Client: The target is a bacterial TenA family transcriptional regulator: MSKVTETSSATRARSVHHPSVKRELSESPHPDWVQRMIPGLQRELAEVLDCPLFRATVEGPLPERSWRNTVKEFFGVVESFPKYMGISLAKTTFGRRPGDALARDWLIGNIRTEARHAQWYIDWAVGLGIRYEELVEHRPGPEVLAVQEFLWSMAYRGSLAESFAAVNYAIEGSTGEWTRLVIPAFRQYFGDDKQTLMWLVEHAEYDDAHPREALELIKLTVTDEADQRKTEYAARRSLQLFRRGFDACHTLHTAPGRGLDPHAL

The starting nanobody is: DVQLVESGGGLVQPGGSLRLSCAASESIFFLVVMAWYRQGPGEQRELVAVIVSPSFIKYADSVKGRFTISRDNAKNMVYLLMSNLRPEDTAVYYCNRSAGGPWGQGTQVTVSS

Predicted complex (target, then binder):
Amino acid sequence: MSKVTETSSATRARSVHHPSVKRELSESPHPDWVQRMIPGLQRELAEVLDCPLFRATVEGPLPERSWRNTVKEFFGVVESFPKYMGISLAKTTFGRRPGDALARDWLIGNIRTEARHAQWYIDWAVGLGIRYEELVEHRPGPEVLAVQEFLWSMAYRGSLAESFAAVNYAIEGSTGEWTRLVIPAFRQYFGDDKQTLMWLVEHAEYDDAHPREALELIKLTVTDEADQRKTEYAARRSLQLFRRGFDACHTLHTAPGRGLDPHAL
Amino acid sequence: DVQLVESGGGLVQPGGSLRLSCAASESIFFLVVMAWYRQGPGEQRELVAVIVSPSFIKYADSVKGRFTISRDNAKNMVYLLMSNLRPEDTAVYYCNRSAGGPWGQGTQVTVSS
Repeated sequence: MSKVTETSSATRARSVHHPSVKRELSESPHPDWVQRMIPGLQRELAEVLDCPLFRATVEGPLPERSWRNTVKEFFGVVESFPKYMGISLAKTTFGRRPGDALARDWLIGNIRTEARHAQWYIDWAVGLGIRYEELVEHRPGPEVLAVQEFLWSMAYRGSLAESFAAVNYAIEGSTGEWTRLVIPAFRQYFGDDKQTLMWLVEHAEYDDAHPREALELIKLTVTDEADQRKTEYAARRSLQLFRRGFDACHTLHTAPGRGLDPHAL
Repeated sequence: DVQLVESGGGLVQPGGSLRLSCAASESIFFLVVMAWYRQGPGEQRELVAVIVSPSFIKYADSVKGRFTISRDNAKNMVYLLMSNLRPEDTAVYYCNRSAGGPWGQGTQVTVSS
């Protein structure tokens, strides 16, 4: 309702019904369970950011083959972001919880935004030398598949708070952090190639508010103490799987054209 | 939003030391990658150091071996210990999580004999 003006002919005296969505999702005091959760999630995020791929990228030169592997492996996750949120949208119901109306409005706006990001990701992949057909037909190895399927599980089977915690808080939030960490190396490699860099730039520099707003929505939509624990688990496990996915993409670099070999199991 | 406040600057002789502090107003998930930047008179802002974890730190070549970045997550603090200071280290120093801003007021370091 952030764009809706007060146009009711019968109720002009009640002009207080137009708060911006941004103001309604401003940071609020954290309840105790959130205060306890954040340090643990910071440690898990540090483990993601400390992975060999990101270390090699920061040190330089850009590990091109590993990044081609990484971009191919994670396309299914990136392309699915608006889909995960579509399932979250289906969980919202007016009158059920105070946060459901805000969550609905927020999700509708973000689905529109995330649907456009897939093309920027494709542009990044093409800039790295990946053919479009190669990208869209790629099947991820077990580690990235686990990321992809865990997020689907949270979206389908989890509570609204679990879905926000895994998708919009942990994975999207960590993506802001790792893109900020690696973007200097990509700028050095690609120079002024804005088309190739747009996905990285958007996530590093312009998309910072969404994970913070997701946390506020989590606080408004979590149902009870059990849901608090499941929500923390969803965020934590997402980060742990993310780290393993990045490690596998760097390890996959040593075996051209093959992910983890199924026959080695 | 999180407020980042720099302190600890001052006037120091060449060869001296200073410890800069960066205080965050609250603990949040997204303060894992932290950095110090500096801007000298008439110069562009440049990265000085970035910290991800105690074992993952990168320094600009110009300060490597002389500056040490560290953090205390319990206190929501990031530090820059500057040793063997040179006149070319004179600048306003800023802490930040992103090169895109917003930037605080910073803390002035002046190295002068």

Where do they meet?

Consultant: On a mostly helical site, where target L45, L49, Y169 and L181 lie among charged residues such as E177 and R180. Numbering is sequential along each chain. Every structure here is computed, and every effect on binding is a model's judgment of the interface rather than a measurement.

Client: What does V32L do? In the binder's CDR1, V32 touches target L45, A46 and L49.

Consultant: It is a predicted gain and becomes the template, the design that later mutants build on. Leucine keeps those contacts and adds a backbone hydrogen bond to target E177. It probably fills this hydrophobic patch better.

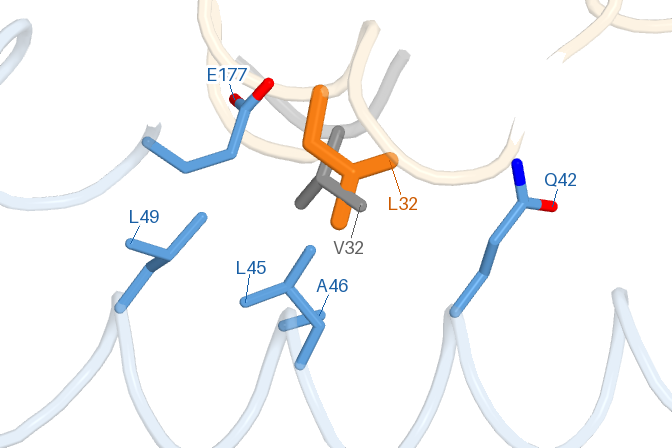
V32L beside target L45, A46, L49 and E177, with the old side chain gray, the new orange and target residues blue. The close-ups each come from a single predicted structure, whose polar contacts are dashed; some don't hold up in repeat predictions, and the text doesn't count them.

Client: And F29E? F29 rests against target L41, Q42, L45, Y169 and L239.

Consultant: Predicted binding is about the same, so the template stays. Glutamate touches target I38 and Q42 and hydrogen-bonds to Y169, perhaps offsetting the lost leucine contacts.

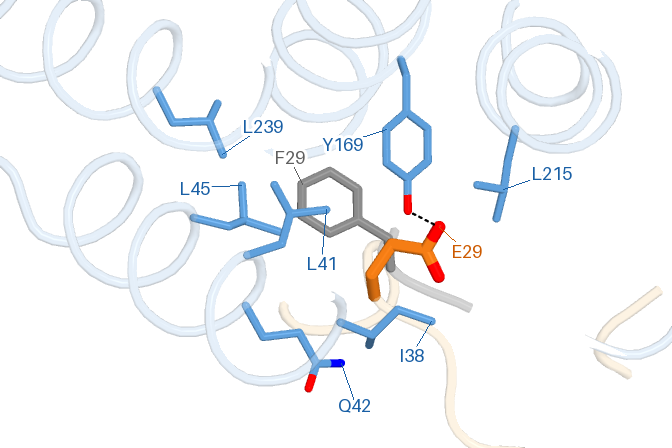
F29E among target I38, L41, Q42 and Y169.

Client: What about S55T in CDR2, where the backbone hydrogen-bonds to target R55?

Consultant: The calculation is indifferent, and serine stays. Threonine makes the same bond, and its extra methyl seems to add little.

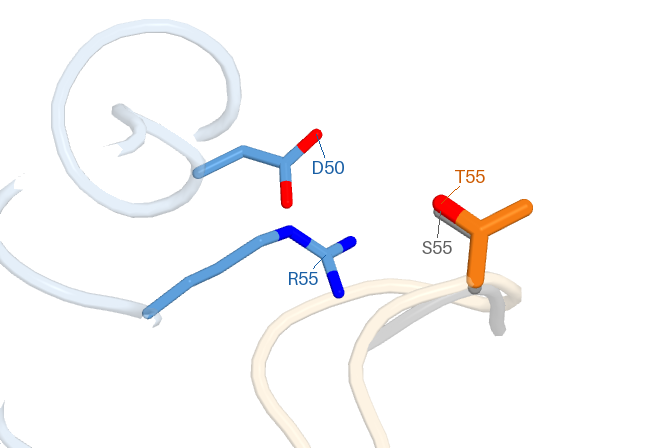
S55T beside target D50 and R55.

Client: L32R replaces the leucine lying on target L45, A46 and L49. What happens?

Consultant: It is expected to hurt. Arginine contacts only target E177, without the backbone bond, and binder R97 loses its salt bridge to E177. A charge probably suits the hydrophobic patch poorly.

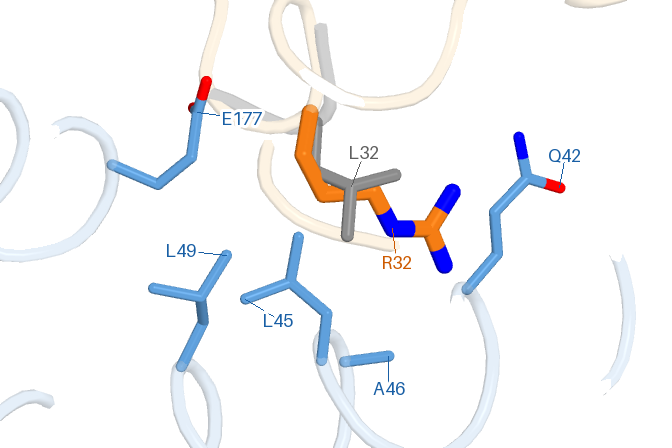
L32R with target L45, A46, L49 and E177.

Client: And L32T, at that same patch?

Consultant: A predicted loss. Threonine only grazes target E177. It is about the size of valine, which does reach the patch, so polarity is the likelier problem.

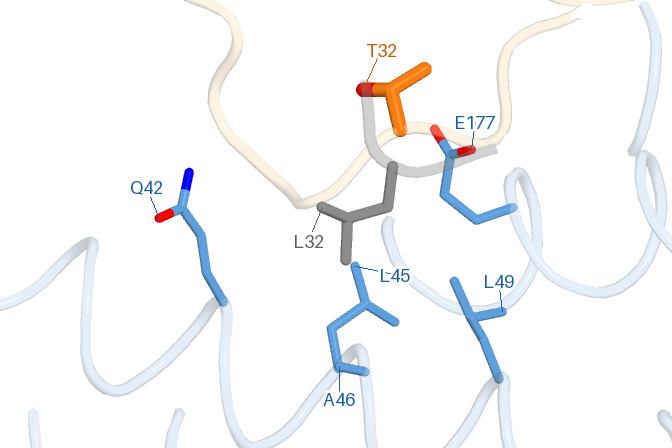
L32T with target L45, A46, L49 and E177.

Client: Suppose I28S, L32P, V33L and S98G come together. I28 brushes target E27 and Q42, L32 covers its patch, V33 touches L49, E177 and L181, and S98 in CDR3 contacts R180.

Consultant: The calculation disfavors this mutant. S28 gains a backbone bond to target E27, but positions 32 and 33 lose theirs to E177, and G98 hardly reaches R180. Proline lacks an amide hydrogen and may disturb the loop, though no single mutation can be blamed.

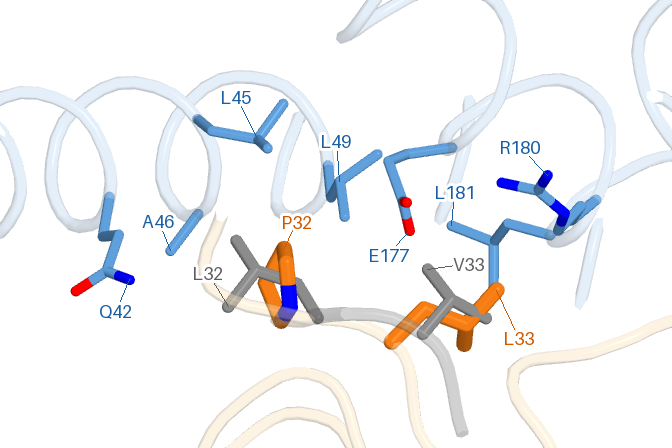
L32P and V33L near target L45, L49, E177 and L181.

Client: What of F56M? F56, in CDR2, sits against target L49, D50, R55, V58 and L181.

Consultant: It is predicted to weaken binding. Methionine picks up target F54 but gives up L49 and V58. A broad ring probably covers this surface better than a flexible chain.

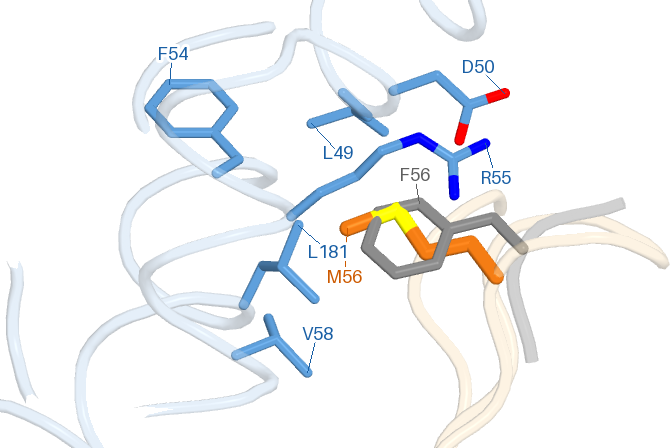
F56M among target L49, F54, R55, V58 and L181.

Client: And L31Y? L31 hydrogen-bonds through its backbone to target E177.

Consultant: Little change is predicted, so leucine remains. Tyrosine bonds to target R212 instead, while binder R97 comes near that like charge. These effects may cancel.

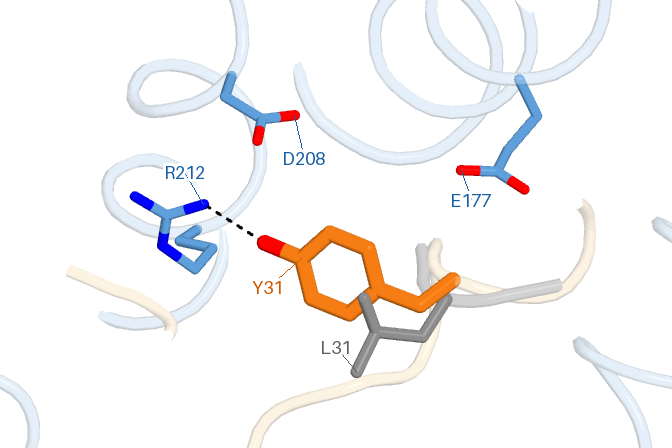
L31Y near target E177, D208 and R212.

Client: How about I28S, F29E, S55T and K58H together? I28 brushes target E27 and Q42, F29 lies against Y169 and nearby leucines, S55 bonds to R55, and K58 touches target V58.

Consultant: That is a large predicted gain, and all four enter the template. E29 contacts target I38 and L41 and hydrogen-bonds to Y169 and, through backbone, Q42. H58 adds target E59, and binder F30 reaches L45. S28 only skims Q42, and T55 keeps its bond. Since F29E and S55T are each neutral alone, the mutations may cooperate, but this mutant cannot apportion the credit.

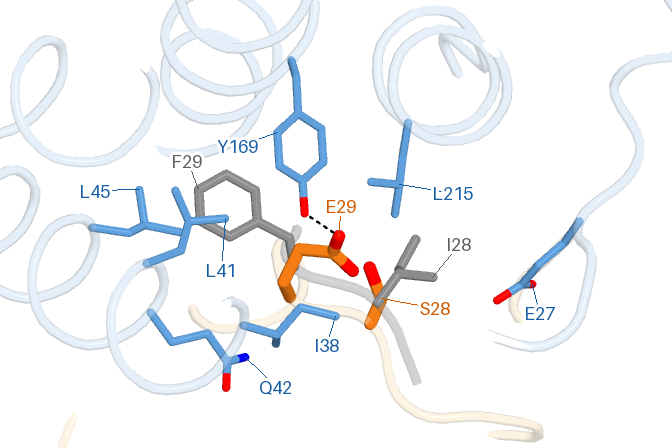
F29E and I28S near target E27, I38, Q42 and Y169.

Client: What if E29F restores phenylalanine in place of the glutamate bonded to target Q42 and Y169?

Consultant: A large loss is predicted. The ring regains its earlier contacts, but both bonds go, the binder shifts and F30 leaves target L45. Glutamate therefore matters in this template, and its value apparently depends on the accompanying mutations.

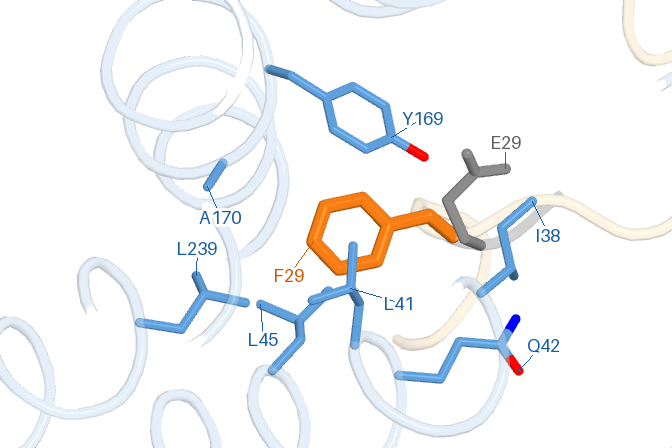
E29F among target L41, Q42, L45 and Y169.

Client: Consider L32V, H58K, S98Y and A99L. L32 covers its patch, H58 touches target V58 and E59, S98 touches R180, and A99 touches P184.

Consultant: The calculation strongly disfavors them. Y98 and L99 both contact target R180 and P184, and new polar contacts form, but the binder moves. Position 32 loses its bond to target E177, and E29 trades its Y169 bond for a salt bridge with R212. A bulkier CDR3 may displace CDR1, although the two reversions could also contribute.

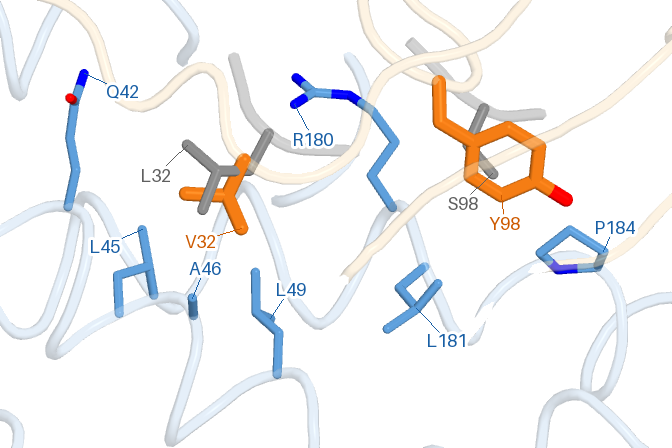
L32V and S98Y with target L45, L49, R180 and P184.

Client: And F30R? F30 nestles against target L45, Y169, G173, E177 and P211.

Consultant: It is expected to hurt badly. Arginine merely brushes target Q42, E29 loses Y169, and binder D1 loses its salt bridge to R212. The ring likely anchors the loop and positions its neighbors.

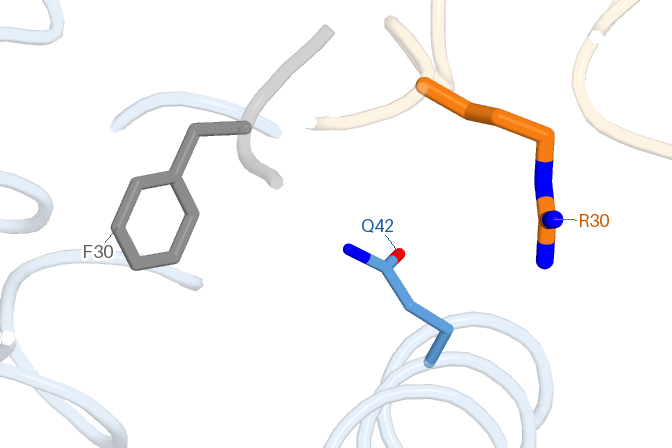
F30R near target Q42, with the old binder laid onto the new pose.

Client: What about V33T? V33 touches target L49, E177 and L181.

Consultant: Binding is predicted to weaken. Threonine keeps L181 and the backbone bond to E177, even adding another bond there, but loses L49. The hydrophobic contact seems worth more than the extra bond.

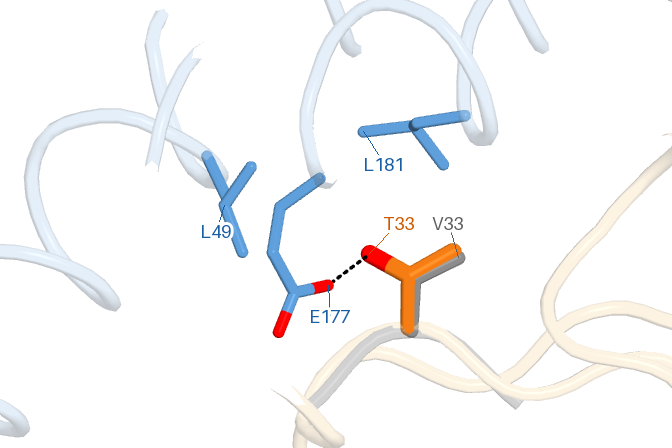
V33T beside target L49, E177 and L181.

Client: And S98G alone? S98 lies against target R180.

Consultant: It is expected to help, and joins the template. Glycine only grazes target R180 and P184, while binder A99 now rests on R180. Removing the side chain may let CDR3 settle closer.

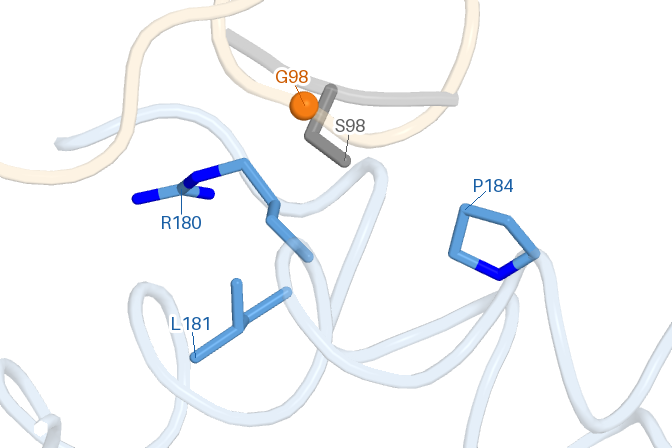
S98G near target R180, L181 and P184.

Client: What does H58N do? H58 now touches just target V58.

Consultant: It is predicted to be neutral, so histidine stays. Asparagine keeps that contact, suggesting the ring is dispensable.

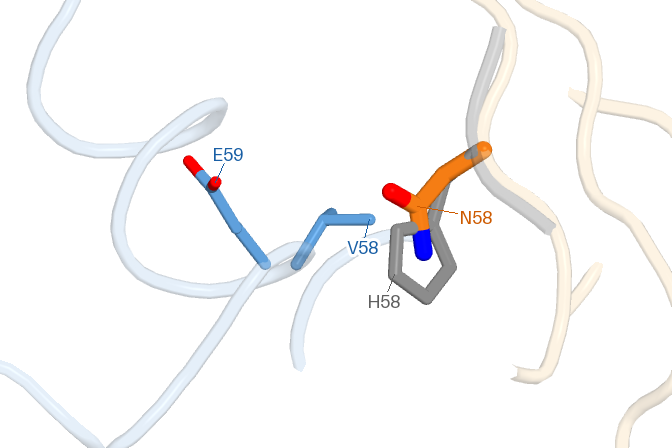
H58N beside target V58 and E59.

Client: Which design comes out best?

Consultant: The one carrying I28S, F29E, V32L, S55T, K58H and S98G. It has a confidently modelled interface and a large predicted gain over the start: DVQLVESGGGLVQPGGSLRLSCAASESSEFLLVMAWYRQGPGEQRELVAVIVSPTFIHYADSVKGRFTISRDNAKNMVYLLMSNLRPEDTAVYYCNRGAGGPWGQGTQVTVSS

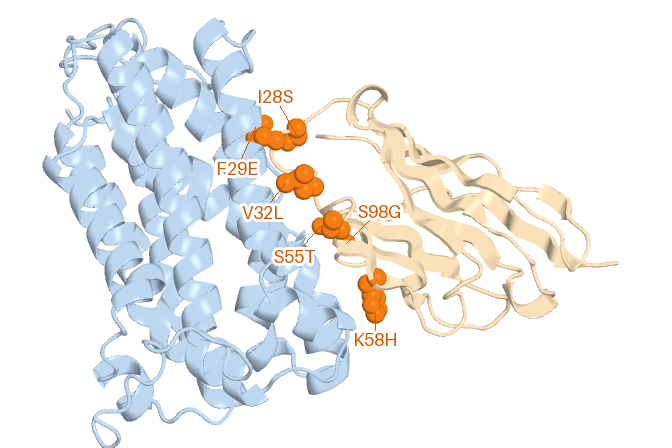
The final complex, with the target pale blue, the binder pale orange and side chains that differ from the start as orange spheres.

Client: So what does this target want from a binder?

Consultant: The predictions favor a hydrophobic core: aromatic F30 against target Y169 and P211, leucine at 32 on L45, A46 and L49, and V33 and aromatic F56 on L49 and L181. Around it, they favor backbone bonds from binder positions 31 to 33 to target E177, glycine at 98, and, alongside its companion mutations, glutamate at 29 bonded to Y169. Binder positions 31, 55 and 58 tolerate some variation. The predictions argue against charged or polar replacements at 30, 32 and 33, against losing the ring at 56 and, less certainly, against bulk at 98 and 99.